Reading a nanobody interface with the BglII control element

The target is the BglII control element, a protein from the Bacillus subtilis group. The site is made mostly of helices, with some loop residues, and mixes charged, polar and hydrophobic side chains. The binder is a nanobody of 115 residues.

Target sequence: MDIRERFGKTVSSIRRKQNLSQEKLAEISKLDRTYIGGVERGERNLSLLNIERLSNALQMEISEVFRLMEGDTHNED

Starting nanobody: QVQLQESGGGLVQPGGSLRLSCAASGSTSSVIAYGWYRQPPGKQREWVATIFSNGRTMYADSVKGRFAISRDNAKNTVYLQMNDLKPEDTAVYYCNADTGSTESWGQGTQVTVSS

This is the structural model for those sequences.
């Protein structure tokens, strides 16, 4: 699975587990909802600044998000 | 695959406490987050609390300050400590595990808060 897809699934999981809609995440992160949707579907190669903006909006450090993403890849298809 | 079994539900008076347990087995090393959800009578299932694999916790506003989610890694068990229970906390409580790719659900445990 491509890193864009892995990151997107991780963002989607974190967002859902905080009971946030894509619309609300877009509002908090000050990104377009269409951009959020594309990120979660693995269609965007994010800048470092947007990774930080999303991480902050999800109330996580960048390192936390990537640690969660990397734990997703080793035991499941 | 992750299997989940909840326990600890019951009948309690308003102001009382209960501790729910969720025993996890299977591919637990791949879990990103465990959560508790609840379904009140005649209503949709709603999110209660989440604990991420890094220990971070998050809560719904309606339970913040009264409920605490925790995890015992040695026992692969997630807990929900529920204090100052109110009649509106009456629901079937479900444990959930999310690996990013799949979600797993327990069978649910009934919590009833009534005098």
């Amino acid at each position: 699975m491509d890193i864009r897809e892995r990151f997107g699934k991780t963002v989607s999981s974190i967002r859902r587990k905080q009971n946030l809609s894509q619309e609300k995440l877009a509002e908090i992160s000050k990104l377009d909802r269409t951009y959020i949707g594309g990120v979660e579907r693995g269609e965007r190669n994010l800048s470092l600044l947007n990774i930080e903006r999303l991480s902050n909006a999800l109330q996580m450090e960048i390192s936390e998000v990537f640690r969660l993403m990397e734990g997703d890849t080793h035991n499941e298809d | 695959q992750v299997q989940l079994q909840e326990s600890g539900g019951g009948l309690v008076q308003p102001g009382g406490s209960l501790r729910l347990s969720c025993a996890a087995s299977g591919s637990t090393s791949s879990v990103i987050a465990y959560g508790w959800y609840r379904q009140p009578p005649g209503k949709q299932r709603e999110w209660v609390a989440t604990i991420f694999s890094n220990g971070r916790t998050m809560y719904a506003d309606s339970v913040k300050g009264r409920f605490a989610i925790s995890r015992d890694n040695a026992k692969n068990t997630v807990y929900l400590q529920m204090n100052d229970l109110k009649p509106e906390d009456t629901a079937v409580y479900y444990c959930n595990a999310d690996t990013g790719s799949t979600e797993s659900w327990g069978q649910g445990t009934q919590v009833t808060v009534s005098s």

Residues are numbered sequentially along each chain, without an antibody numbering scheme. Every structure here is a model, and every effect on binding is predicted from those models, not measured. Each mutant carries one substitution in the nanobody and is compared with the current lead, initially the starting design.

What does G100R do in CDR3? Predicted affinity rises. Glycine only grazes the target's K9, S13 and D72, whereas arginine packs against K9 and T10, hydrogen-bonds to the backbone of L68 and M69, and forms a salt bridge with D72. Its length and charged tip probably let it reach partners that glycine cannot. Elsewhere, binder M58 gains contact with target M60, binder E103 pairs with target R16, and binder I32 loses target L68. This mutant becomes the current lead.

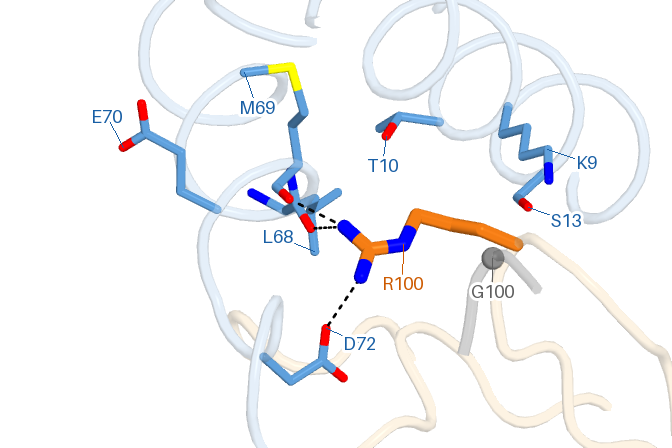
G100R near K9, T10, L68, M69 and D72, with the old side chain gray, the new one orange and target residues blue. Here and below, any dashes link polar atoms that lie close in one sampled model; the text counts only contacts that most of the models share.

How does I32Y fare in CDR1? The predicted effect is strongly negative. Isoleucine rests against the target's S13, but with tyrosine the complex has no reliable modelled arrangement. The larger ring may not fit beside the target helix, though there are no new contacts to confirm this. I32 stays.

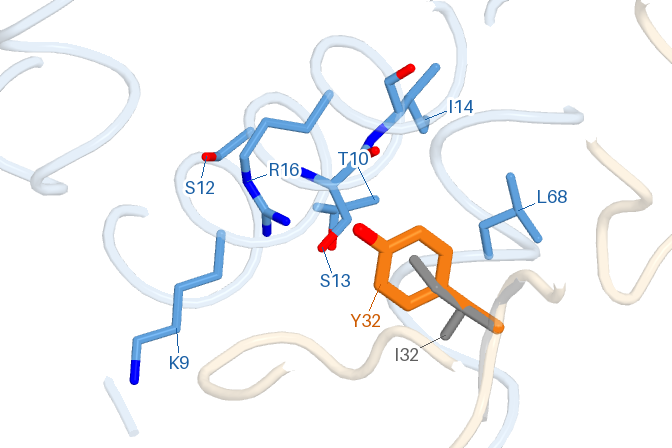
I32Y laid onto the earlier design's pose, near target S13, I14 and L68.

What happens with S101Y in CDR3? Predicted affinity is essentially unchanged. Serine just brushes the target's K9, while tyrosine packs against both K9 and M1. The added contact may be too peripheral to matter, and serine is kept.

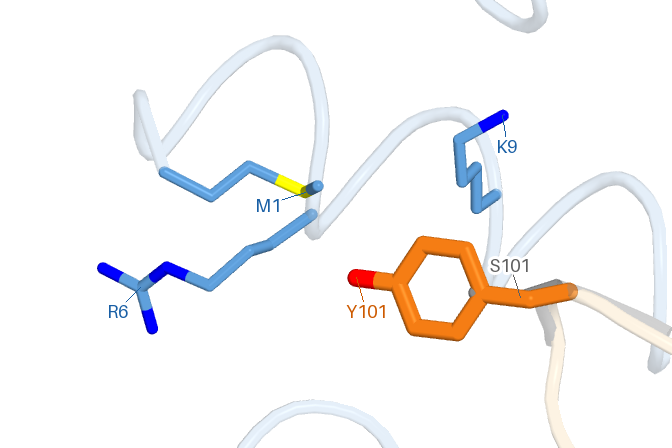
S101Y with target M1, R6 and K9.

Does S27E in CDR1 alter binding? The predicted effect is neutral. Neither serine nor glutamate holds a lasting contact with the target, so the new charge has no evident partner there. The lead remains as it is.

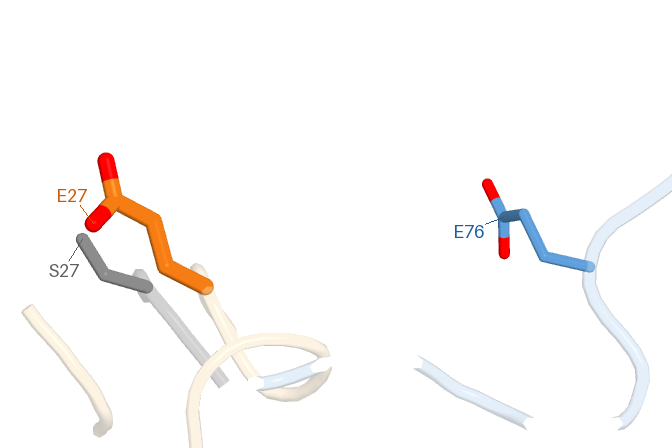
S27E with target E76.

What comes of F52Y in CDR2? It is predicted to impair binding severely. Phenylalanine lies against the target's I14, K17, M60 and L68, a largely hydrophobic patch, and the tyrosine mutant finds no dependable binding position. The only addition is a hydroxyl, which suggests little tolerance here for extra length or polarity. F52 is retained.

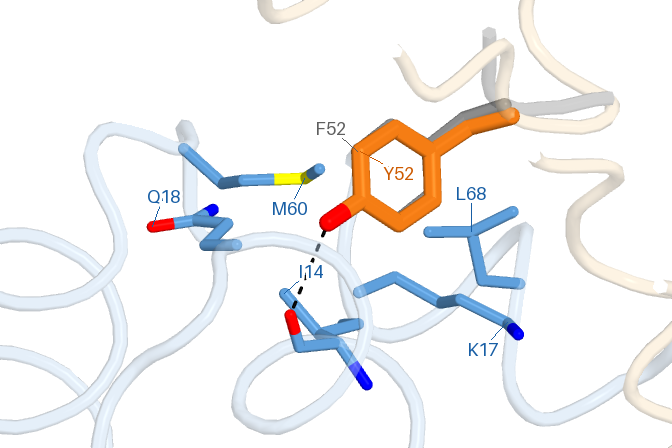
F52Y with target I14, K17, Q18, M60 and L68.

How does the interface respond to T50I in CDR2? Predicted affinity falls sharply. Threonine packs against the target's K17 and hydrogen-bonds to its backbone. Isoleucine is similarly branched but is larger and has no hydroxyl, and its placement on the target is uncertain. The missing bond, the added bulk or both could be responsible, and T50 stays.

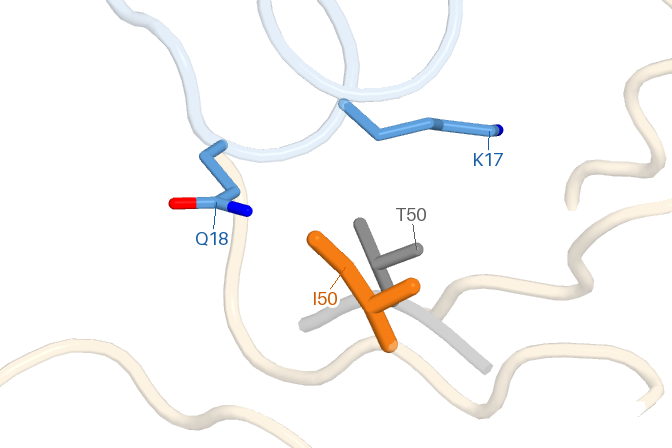
T50I with target K17 and Q18.

What is the effect of D98I in CDR3? A large loss of affinity is predicted. Aspartate hydrogen-bonds to the target's S13, forms a salt bridge with R16 and lies against K17. The isoleucine mutant yields no trustworthy complex, plausibly because a hydrocarbon side chain offers this polar, positive stretch neither a charge nor a hydrogen bond. The substitution is dropped.

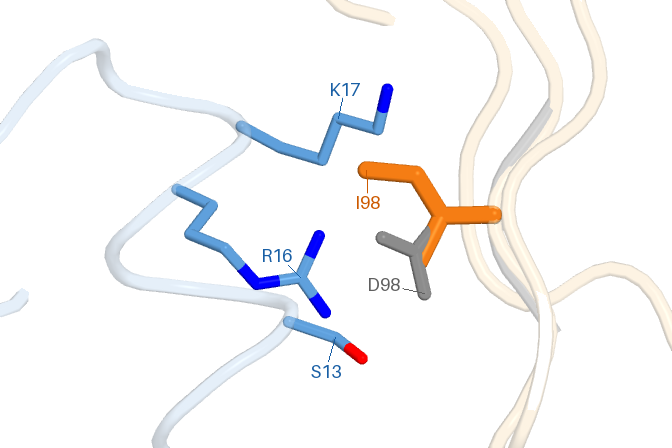
D98I laid onto the earlier design's pose, near target S13, R16 and K17.

What does M58W bring to CDR2? It is predicted to improve binding greatly. Tryptophan packs against the same target residues as methionine, Q18 and M60, so the identity of its partners does not explain the gain. A broad, rigid aromatic face may cover them better than a flexible chain does. Binder F52 also gains contact with target Q18, while framework residue W47 gives up its hydrogen bond to the target's K17 backbone. The current lead is now G100R+M58W.

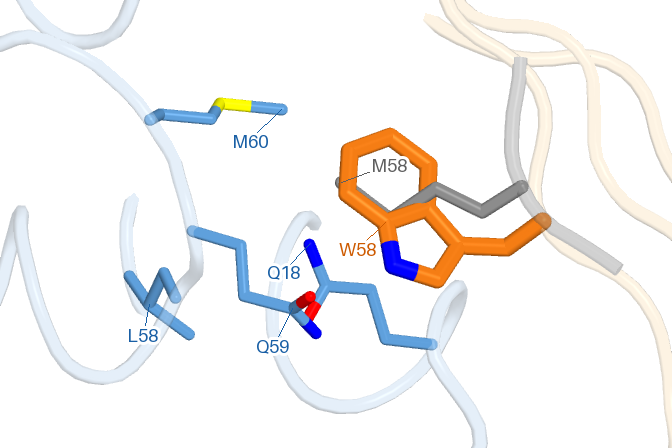
M58W with target Q18, L58, Q59 and M60.

How does A33R in CDR1 play out? The predicted effect is heavily negative. Alanine sits against the target's K17, and with arginine the modelled complex becomes unreliable. A long, positive side chain would probably crowd that lysine and repel it. Alanine is kept.

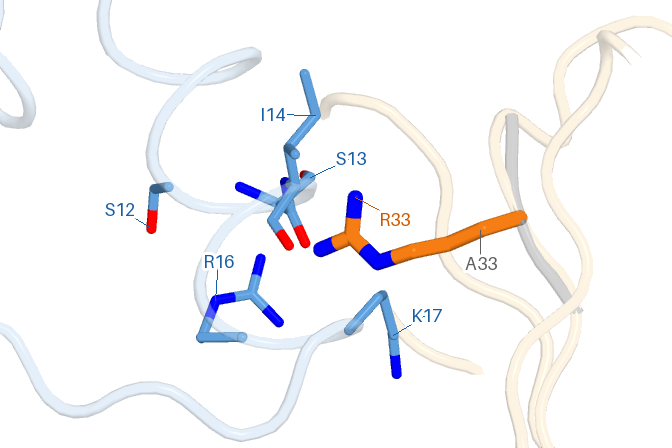
A33R laid onto the earlier design's pose, near target S13, R16 and K17.

What follows from T50E? Predicted affinity falls a long way, and no convincing arrangement emerges. Glutamate might seem a natural partner for the target's K17, but threonine's hydrogen bond goes to that residue's backbone. Glutamate is longer and normally cannot donate a hydrogen bond, so it is likely a poor replacement. T50 remains.

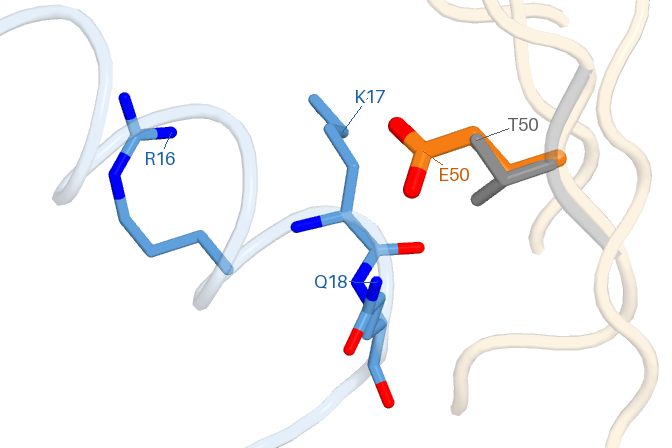
T50E laid onto the earlier design's pose, near target R16, K17 and Q18.

What does F52Y do now that W58 is present? It is again predicted to impair binding severely. This time the contacts can be read: tyrosine keeps the target's I14, K17, M60 and L68 and adds a hydrogen bond to the I14 backbone, but loses Q18. Binder W47 also loses target Q18, while binder N54 gains target L68. The new bond apparently fails to pay for accommodating the hydroxyl, and phenylalanine stays.

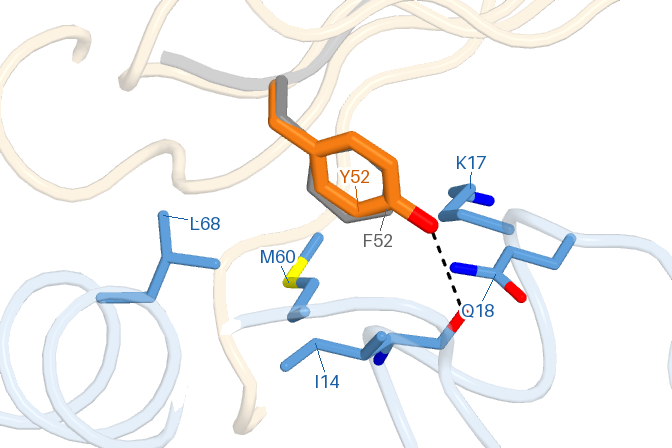
F52Y in the W58 background, with target I14, K17, Q18, M60 and L68.

How does S101E compare with the lead? Predicted affinity holds about level. Where serine hardly meets the target's K9, glutamate packs against it and forms a salt bridge. Ion pairs exposed to water often contribute little, which may be the case here. It is not carried forward.

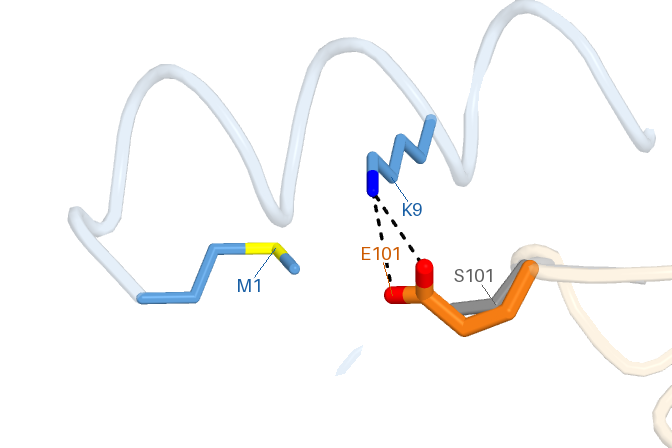
S101E with target M1 and K9.

What about T50L? The predicted effect is strongly negative, with no well-supported position for the nanobody. Leucine cannot reproduce threonine's side-chain hydrogen bond to the target's K17 backbone. Like isoleucine and glutamate, it is both larger than threonine and without a hydroxyl, so these mutants cannot separate the two explanations. Threonine is retained.

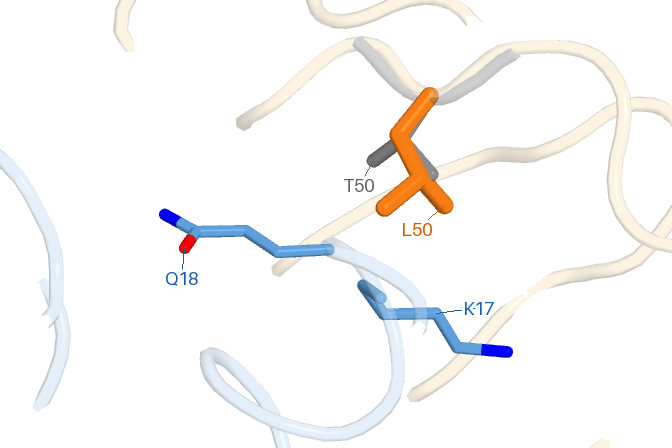
T50L laid onto the earlier design's pose, near target K17 and Q18.

What results from R56I in CDR2? Predicted affinity falls steeply. Arginine hydrogen-bonds to the backbone of the target's Q59 and forms a salt bridge with E64. Isoleucine makes neither interaction and packs against M60 instead, which seems a poor exchange. R56 stays in the lead.

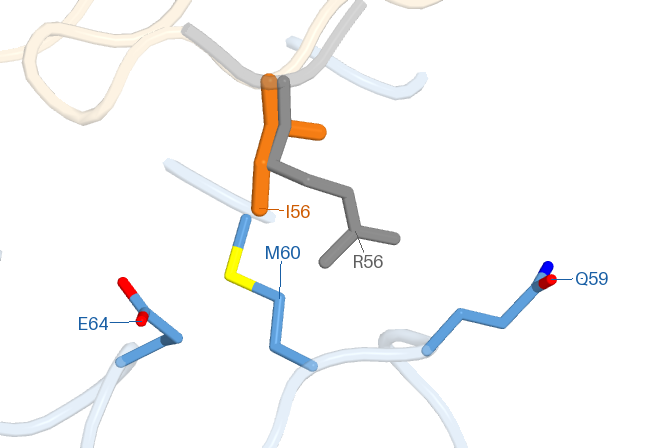
R56I with target Q59, M60 and E64.

Does W58F change the picture? Binding is predicted to stay much the same. Tryptophan covers the target's Q18 and M60, while phenylalanine covers Q18 and Q59. Binder R56 picks up target M60 but loses its hydrogen bond to the Q59 backbone. The similar result suggests that an aromatic ring matters more here than tryptophan in particular. The lead keeps W58.

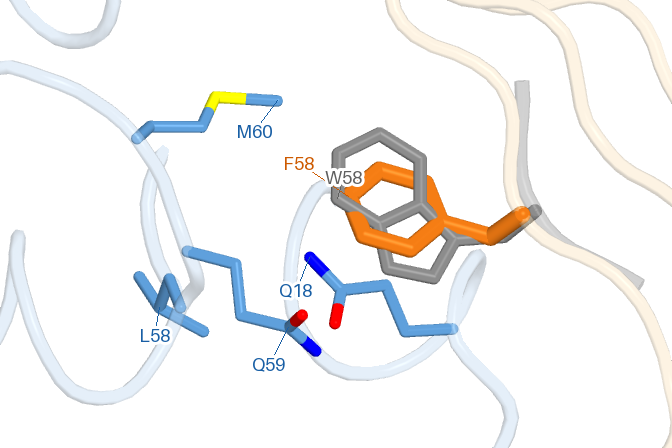
W58F with target Q18, L58, Q59 and M60.

How does R56N fare? It is predicted to impair binding badly. Asparagine is polar but short and neutral, and it only skims the target's M60 and E64, losing both the E64 salt bridge and the Q59 backbone bond. Taken with R56I, this points to a need for arginine's reach, its charge or both. The lead is unchanged.

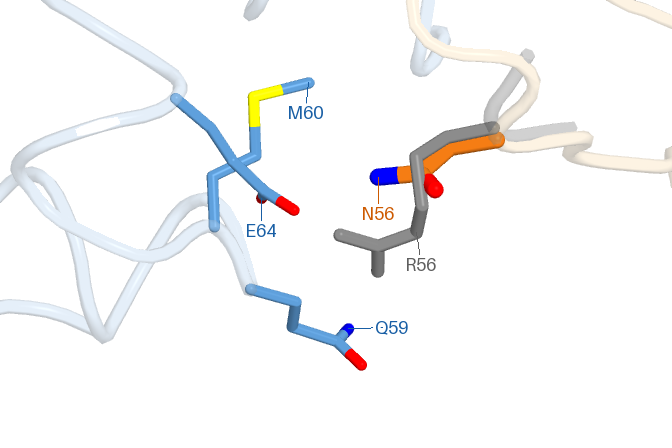
R56N with target Q59, M60 and E64.

What happens with F52I? Predicted affinity drops far below the lead's. Phenylalanine spans the target's I14, K17, Q18, M60 and L68, whereas isoleucine reaches only M60. Binder I32 gains packing with target L68, and binder R100 with target M69, without making up the difference. Considering tyrosine too, the patch seems to need a flat, nonpolar ring of just this size. F52 is kept.

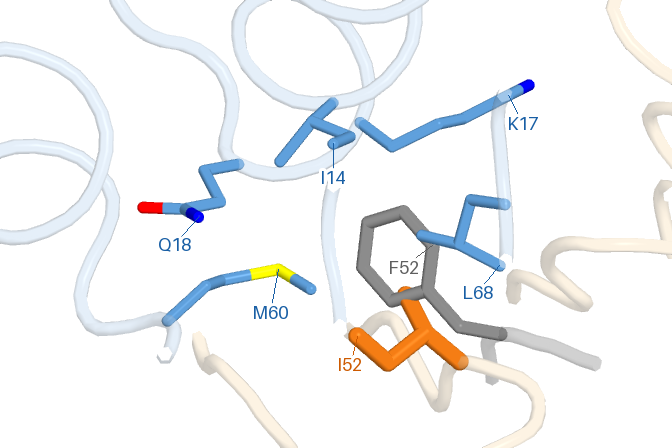
F52I with target I14, K17, Q18, M60 and L68.

What does N96I do in CDR3? The predicted effect is negative and large. Asparagine hydrogen-bonds to the target's K17, which isoleucine scarcely reaches. Framework residue Y37 loses its own hydrogen bond to K17 as well, while binder N54 gains contact with target L68. The lysine is probably left short of polar partners, and N96 stays.

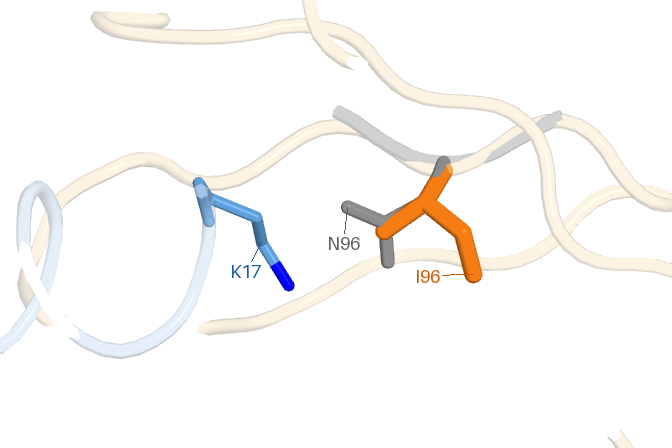
N96I with target K17.

How does S101I turn out? There is no appreciable change in predicted affinity. Isoleucine trades serine's faint contact with the target's K9 for packing on M1, and the neighbouring binder R100 loses its hydrogen bond to the target's L68 backbone. Aromatic, acidic and aliphatic side chains thus all perform about like serine, which is retained.

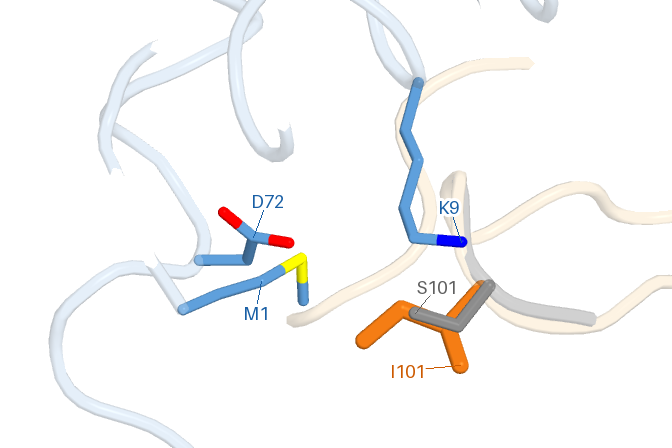
S101I with target M1, K9 and D72.

The best design overall is G100R+M58W, with a confidently modelled interface and a predicted affinity far above that of the start.

Final nanobody: QVQLQESGGGLVQPGGSLRLSCAASGSTSSVIAYGWYRQPPGKQREWVATIFSNGRTWYADSVKGRFAISRDNAKNTVYLQMNDLKPEDTAVYYCNADTRSTESWGQGTQVTVSS

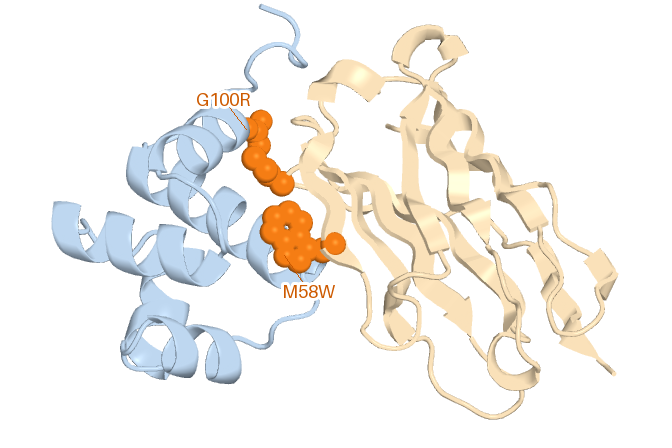
The whole final complex, with the target pale blue, the binder pale orange and the side chains that differ from the start as orange spheres.

What, then, does this target want from a binder? The predictions favor a close-fitting, polar setting for its K17. Binder Y37, N96 and E103 supply hydrogen bonds and a salt bridge, T50 bonds to its backbone, and A33 stays small beside it. An acidic D98 serves the nearby target S13 and R16.

They also favor phenylalanine at binder position 52, on the target patch around I14, M60 and L68, and tryptophan or phenylalanine at 58, against target Q18. Arginine suits both 56, where it reaches target E64 and the Q59 backbone, and 100, where it packs on target K9 and T10 and bonds to the backbone of L68 and M69.

The changes to avoid, on these predictions, are tyrosine at binder position 32, arginine at 33, larger replacements for T50, a hydroxyl or a lost ring at 52, shorter neutral residues at 56, and hydrophobic replacements for N96 or D98. Positions 27 and 101 accept the substitutions tried but show no predicted benefit, even where 101 gains contacts.